Student: A tryptophan sits on the strand where this target, the threonyl-tRNA synthetase editing domain-containing protein from an unclassified Nocardia, meets an 85-residue minibinder.

Target: MLILSLQCDTFEYAVKSPTAQAIDLDPGQLDVPNRFENCLFLLVSIDETDGIKQVTRAAKAIVKVVHATGVKQLIINGFAALSGHPADQHRAQEMLRLLGERLAEREPALPVEHMPFGWRKRWIMDVVAGLWAQRSIRT

Starting binder: GDLEITVGRFTRKIGVKAFLKLLKAIDAYSSGKPEVSTSLSDSKLTFTFSGEGDRNAIWRIEILTADWSLDEDEEFEIISVELRR

Folding the sequences together gives this model.
């Protein structure tokens, strides 16, 4: 599992259009801005061989970044392009859901936003400076 | 020395590798590292850094992107890159 972690002062996304792997969405969600503050934006690539062990290790590593940065929000976006051998869409969705569950178990007071899988988005991200602001996590 | 940053609106489709270079360039600027170059022209993204950087920098990046696709090349349409602080 490969994760790019970006500490953002603010983050906004809007859902634009589906890919072939897009989940079903309510049409009322299209082009609606979703705004967050003091957040960690997570680009998560699931490898075809990833399982519960990789997810558990990733959750632990993300919590370390949370504690180092003091963010108040997590945002998970599935992202195939960091992996040389990405999982299929169904396995990727299952591993992303499990990652969110492990994060909620470790940090119950920390909201986790799942961006809609397989949809093209517009992002506006205010990326901050700092030792922990941009991190790569490999499990 | 001087750190030059080209900022503004530009519509360019870039691959994931160029996007990661953009993130490294803004990280280097924020870390005070001199002379980092990432180009944006016909087929490249360029940031020319001159000076000492700014450890309090906040970079606003507006992007149109794909999420998860097994059948399409990942493309990032960079809409703007702005130094806010």
């Amino acid at each position: 599992m490969l994760i790019l972690s970006l500490q953002c002062d603010t983050f906004e996304y809007a859902v634009k259009s589906p890919t072939a792997q897009a989940i079903d969405l309510d049409p009322g969600q299209l082009d609606v801005p979703n705004r967050f503050e003091n957040c960690l934006f997570l680009l998560v690539s699931i490898d075809e061989t990833d399982g519960i062990k990789q997810v558990t290790r990733a959750a632990k590593a993300i919590v370390k970044v949370v504690h180092a940065t003091g963010v108040k929000q997590l945002i998970i976006n599935g992202f195939a392009a960091l992996s040389g051998h990405p999982a299929d869409q169904h396995r990727a969705q299952e591993m992303l859901r499990l990652l969110g569950e492990r994060l909620a178990e470790r940090e119950p007071a920390l909201p986790v936003e799942h961006m809609p899988f397989g949809w093209r988005k517009r992002w506006i991200m205010d990326v901050v400076a700092g030792l922990w602001a941009q991190r790569s996590i490999r499990t | 020395g001087d750190l030059e940053i080209t900022v503004g609106r530009f519509t360019r489709k870039i691959g994931v590798k160029a996007f990661l270079k953009l993130l490294k360039a803004i990280d280097a600027y924020s870390s005070g590292k001199p002379e980092v170059s990432t180009s944006l022209s016909d087929s490249k993204l360029t940031f020319t850094f001159s000076g000492e950087g700014d450890r309090n920098a906040i970079w606003r990046i507006e992007i149109l992107t794909a999420d998860w696709s097994l059948d399409e090349d990942e493309e990032f349409e960079i809409i703007s890159v702005e130094l806010r602080r």

How do they fit together?

Tutor: That is the target's Trp123. The binder's second strand pairs with that strand, backbone to backbone, while its helix and the loop carrying Trp68 cover the surface around target Phe79. All structures and binding effects here are computed and would need experimental confirmation.

Student: Is the W59F mutant a stronger or weaker binder than the start?

Tutor: Neither; it is predicted to be about on par, so the parent sequence stays. Either ring allows this strand position's backbone hydrogen bond to target Val127, though binder Ile26 loses touch with that valine.

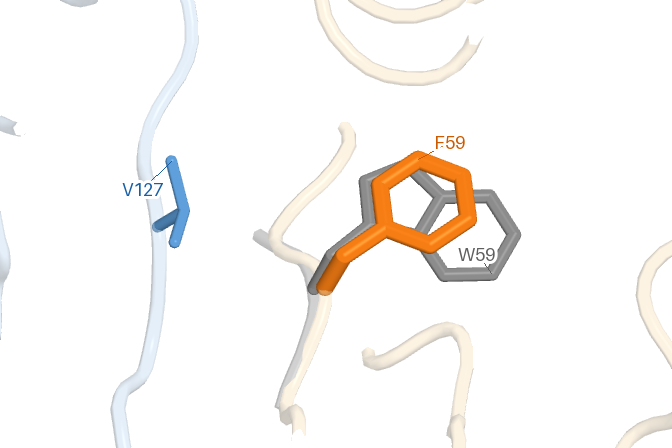
W59F beside target Val127, with the old side chain gray, the new one orange and the target blue. Each close-up shows one of several predicted models, with close polar atoms joined by dashes; the description keeps to bonds found in a majority of the models.

Student: What's the verdict on S30Q+I63V+L64E?

Tutor: Favourable: predicted binding improves, and this becomes the parent sequence. On the helix, Gln30 adds hydrogen bonds to the backbone of target Val127 and Val128. On the strand, Val63 rests against target Trp123, and Glu64 trades leucine's contact with target Lys16 for salt bridges to Arg120 and Arg122. No swap can take sole credit.

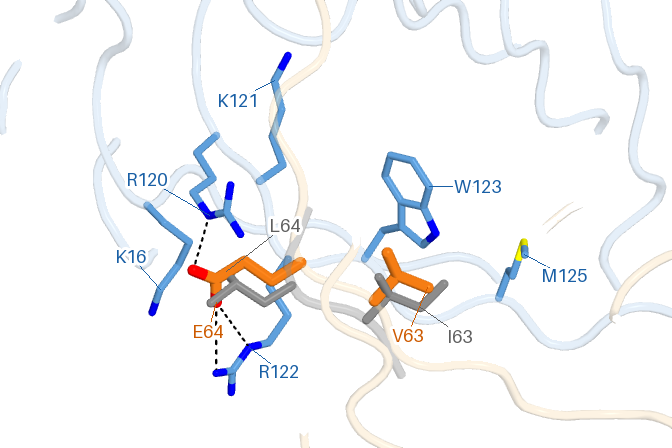
L64E and I63V near target Arg120, Arg122 and Trp123.

Student: Does D67I enhance binding?

Tutor: No, it reduces modelled binding. The binder's loop residue Asp67 forms a salt bridge with target Lys121 and a hydrogen bond to the Gly118 backbone. Isoleucine lies against target Asn77, Gly78 and Phe79 but makes neither polar link, which probably explains the loss.

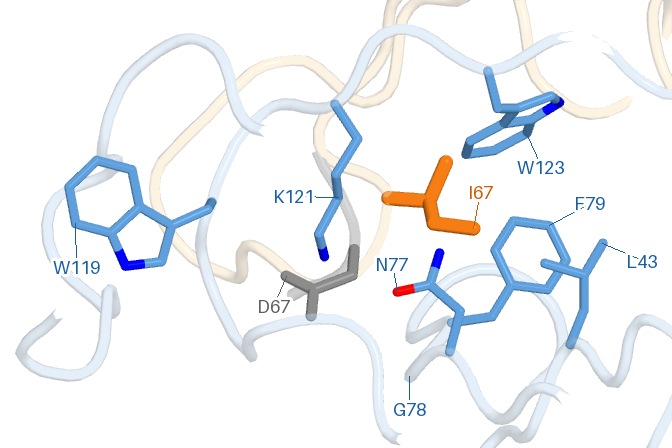
D67I among target Asn77, Gly78, Phe79 and Lys121.

Student: Is Q30A+W59F+E64D bad news for binding?

Tutor: Yes, very bad news in the prediction. Ala30 cannot make glutamine's hydrogen bonds, and the shorter Asp64 loses the salt bridges to both target arginines. Either loss could contribute.

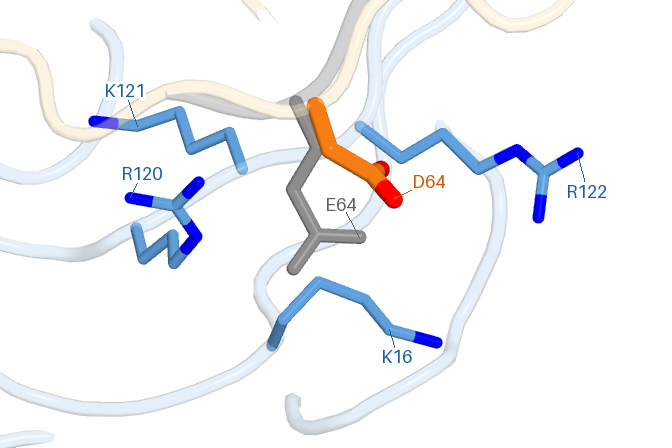
E64D near target Arg120 and Arg122.

Student: W59F alone, on the current parent sequence: keep or toss?

Tutor: Keep; computed binding improves greatly, making this the parent sequence. Phe59 holds the same backbone bond to target Val127, so its own contacts don't explain the gain. Elsewhere, binder Asp67 and Glu75 gain backbone hydrogen bonds with target Phe79 and Arg120, respectively. A swap's worth evidently can depend on the surrounding sequence.

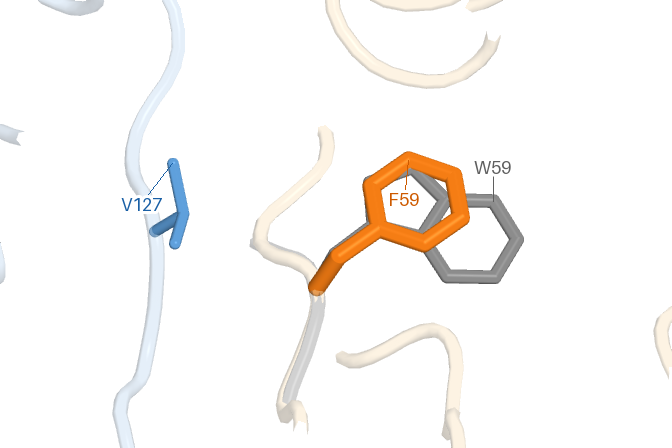
W59F beside target Val127.

Student: Is the D73E mutant stronger or weaker than the parent sequence?

Tutor: Much weaker, as modelled. Neither acid at this loop position steadily touches the target. Binder Val16 and Phe19 lose contact with target Phe79, suggesting an indirect effect.

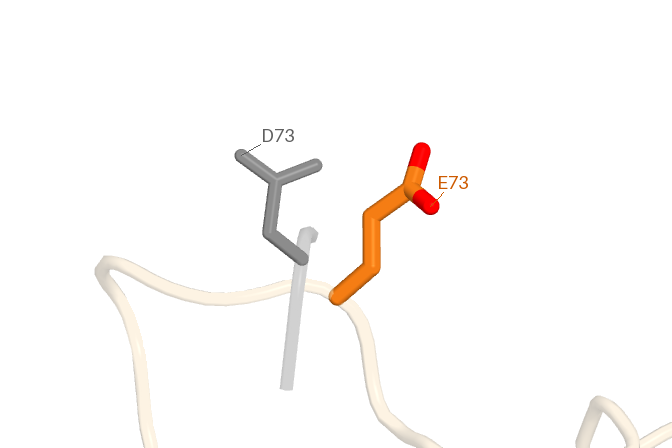
D73E, with the old binder laid onto the new pose and no target residue close enough to draw.

Student: What's the verdict on V63I+E64L+I79P?

Tutor: Unfavourable, with far weaker predicted binding. Ile63 keeps valine's contacts, but uncharged Leu64 gives up both salt bridges. Pro79 loses isoleucine's contact with target Arg122, and proline may also disturb the binder's third strand.

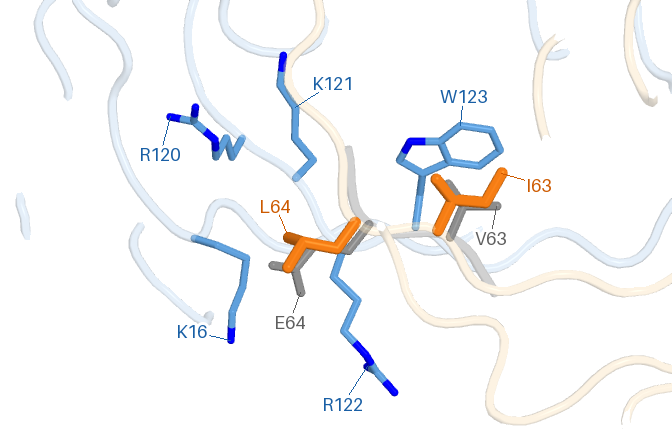
E64L and V63I near target Arg120, Arg122 and Trp123.

Student: Does I79Y enhance binding?

Tutor: No, it is expected to reduce it. Tyrosine leans on target Arg122 as isoleucine does, but target Arg120 loses binder Ala66 and Glu74 while gaining Glu77. The bulkier ring may rearrange this charged patch.

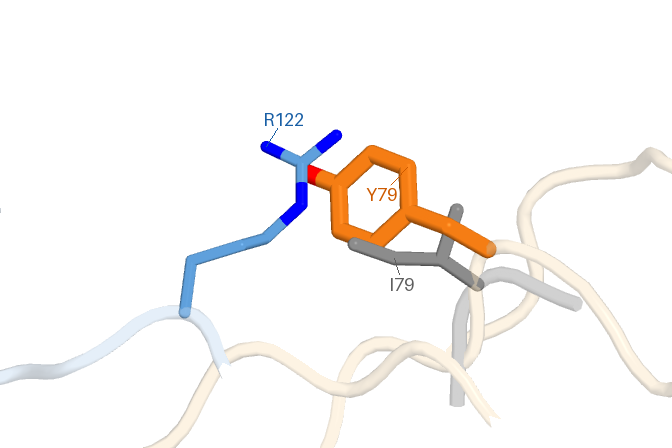
I79Y beside target Arg122.

Student: Is I61M bad news?

Tutor: Yes, predicted binding falls sharply. Methionine preserves this strand position's backbone pairing and packing with target Met125, yet the binder's helix loses contacts with target Leu43 and Phe79. Perhaps the stiffer, branched isoleucine supports that packing better.

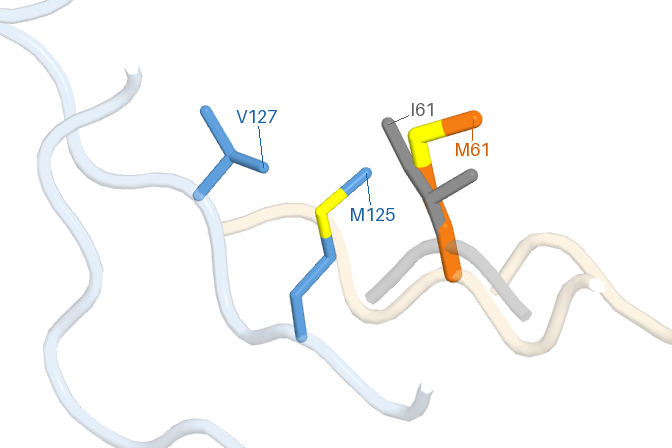
I61M near target Met125 and Val127.

Student: I58T+V63I+E64D: keep or toss?

Tutor: Toss; computed binding worsens greatly. Along the strand, the smaller Thr58 still touches target Asp126 but loses Val128, Ile63 keeps its contacts, and Asp64 bridges to target Arg120 alone. The blame can't be divided from this mutant.

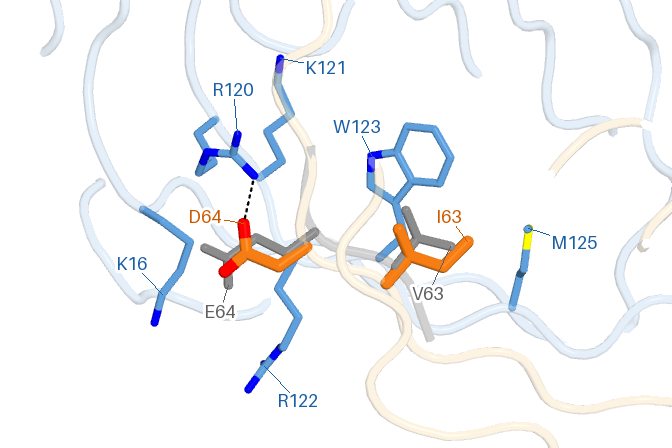
E64D and V63I near target Arg120, Arg122 and Trp123.

Student: Is E64L+E75A+E77R stronger or weaker than the parent sequence?

Tutor: Weaker, by prediction. Leu64 and Ala75 forfeit the glutamates' salt bridges, and Arg77 loses a glancing contact with target Arg120. Removing acids probably suits this positively charged part of the target poorly.

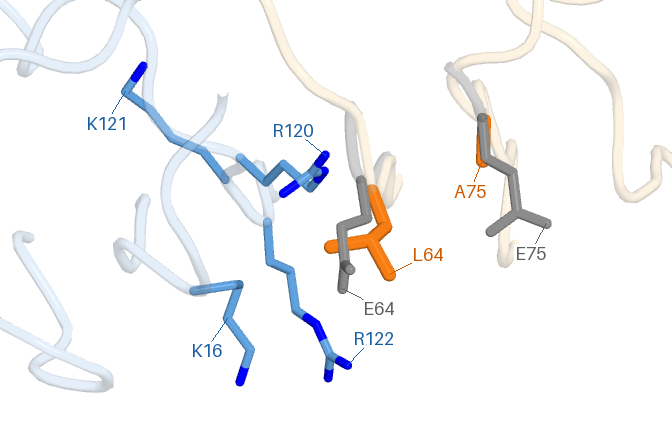
E64L and E75A near target Lys16, Arg120 and Arg122.

Student: What's the verdict on E64D alone?

Tutor: Unfavourable, with much weaker modelled binding. Aspartate retains the salt bridge to target Arg120 but loses Arg122 and Lys16. The charge is unchanged, so glutamate's extra carbon seems to provide the reach to hold both arginines.

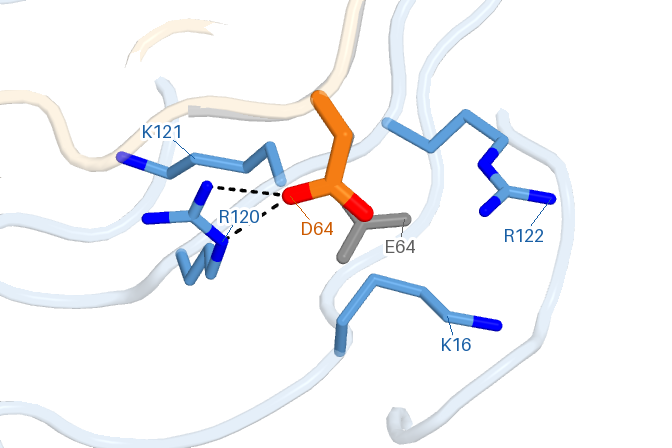
E64D near target Lys16, Arg120 and Arg122.

Student: Does V63W enhance binding?

Tutor: No, it greatly reduces predicted binding. Besides target Trp123, the new ring touches Phe79 and Met125, but binder Val16 and Phe19 lose contacts in that same patch. It may be crowding out the helix.

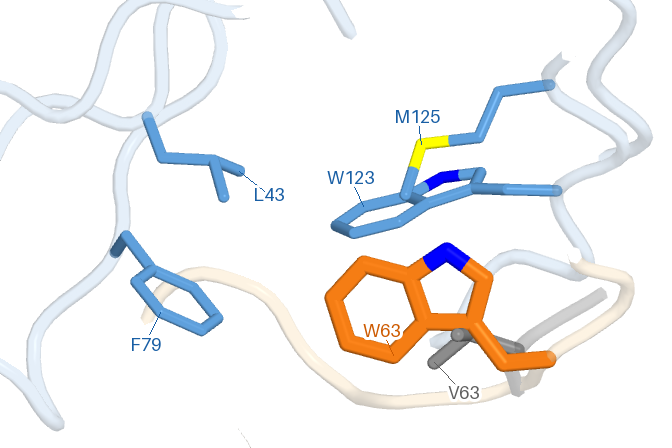
V63W among target Leu43, Phe79, Trp123 and Met125.

Student: Is I58K bad news?

Tutor: Yes, computed binding drops steeply. Lysine gains a salt bridge to target Asp9 but abandons isoleucine's packing against Asp126 and Val128, apparently a poor exchange.

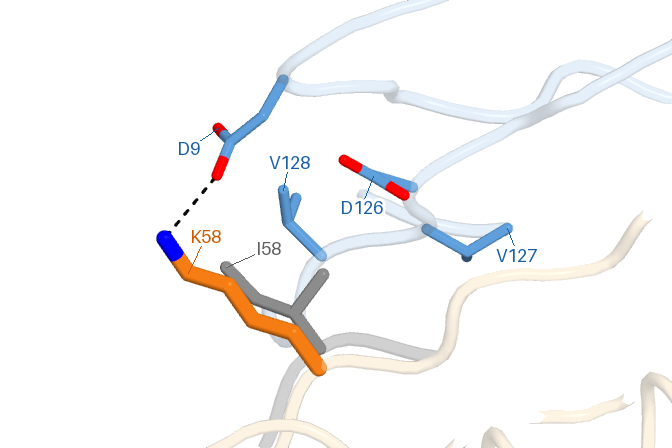
I58K near target Asp9, Asp126 and Val128.

Student: L20M+R55A+A57S: keep or toss?

Tutor: Toss; binding is expected to worsen. Helix position 20 switches from target Leu82 to Leu4, while loop positions 55 and 57 only graze the target before and after. Binder Gln30 also loses its bond to target Val128. Which swap matters is unclear.

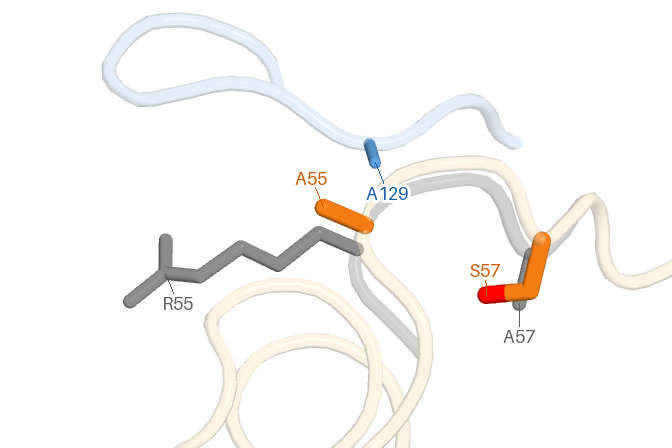
A57S and R55A near target Ala129.

Student: Is Q30A+V63I+E64D stronger or weaker than the parent sequence?

Tutor: Far weaker, as predicted. Ala30 still touches target Ala129 but loses glutamine's hydrogen bonds, and Ile63 stays against target Trp123. Asp64 again fails to span both target arginines, this time holding only Arg122.

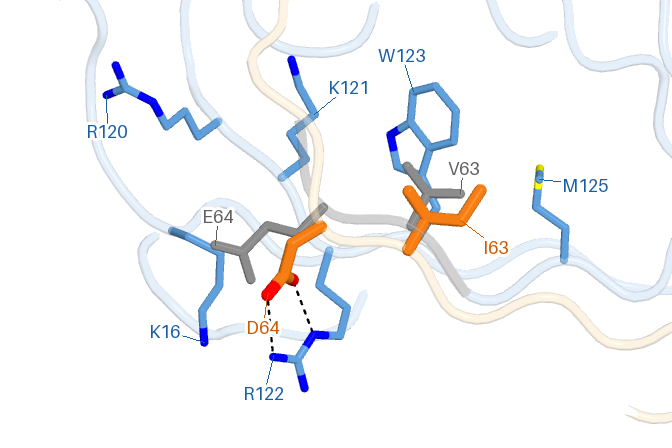
E64D and V63I near target Arg120, Arg122 and Trp123.

Student: Which design comes out best overall?

Tutor: The one carrying S30Q+W59F+I63V+L64E, predicted to bind far better than the start, with a confidently modelled interface.

Its sequence: GDLEITVGRFTRKIGVKAFLKLLKAIDAYQSGKPEVSTSLSDSKLTFTFSGEGDRNAIFRIEVETADWSLDEDEEFEIISVELRR

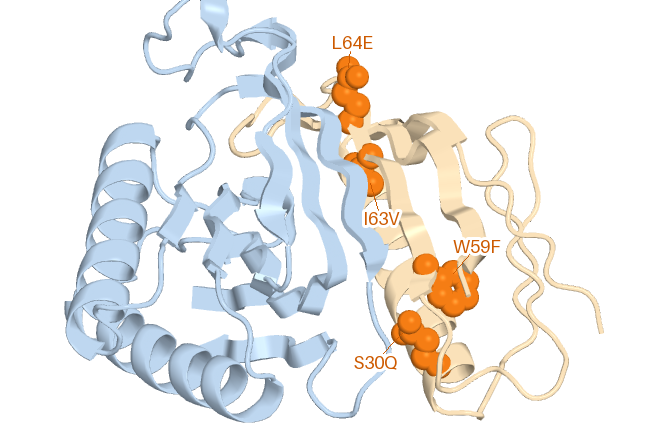
The final complex, with the target pale blue, the binder pale orange and side chains that differ from the start as orange spheres.

Student: So what does this target want from a binder?

Tutor: The predictions favour a strand paired along target Lys121 to Val127, carrying branched, hydrophobic Ile58 and Ile61, compact Val63, and Glu64, an acid long enough to reach target Arg120 and Arg122 together. Binder Phe59 helps once the other retained swaps are present.

Around that strand, they favour binder Asp67 beside target Lys121 and binder Ile79 against target Arg122. The best model also has the binder's aromatic Phe19 and Trp68 around target Phe79, and its Gln30 bonding to the target backbone, though no single swap tests these.

They disfavour shortening or removing the acids facing the arginines, large rings at binder positions 63 and 79, lysine at 58 and isoleucine at 67. Even mild-looking swaps, I61M and D73E, carry large predicted costs.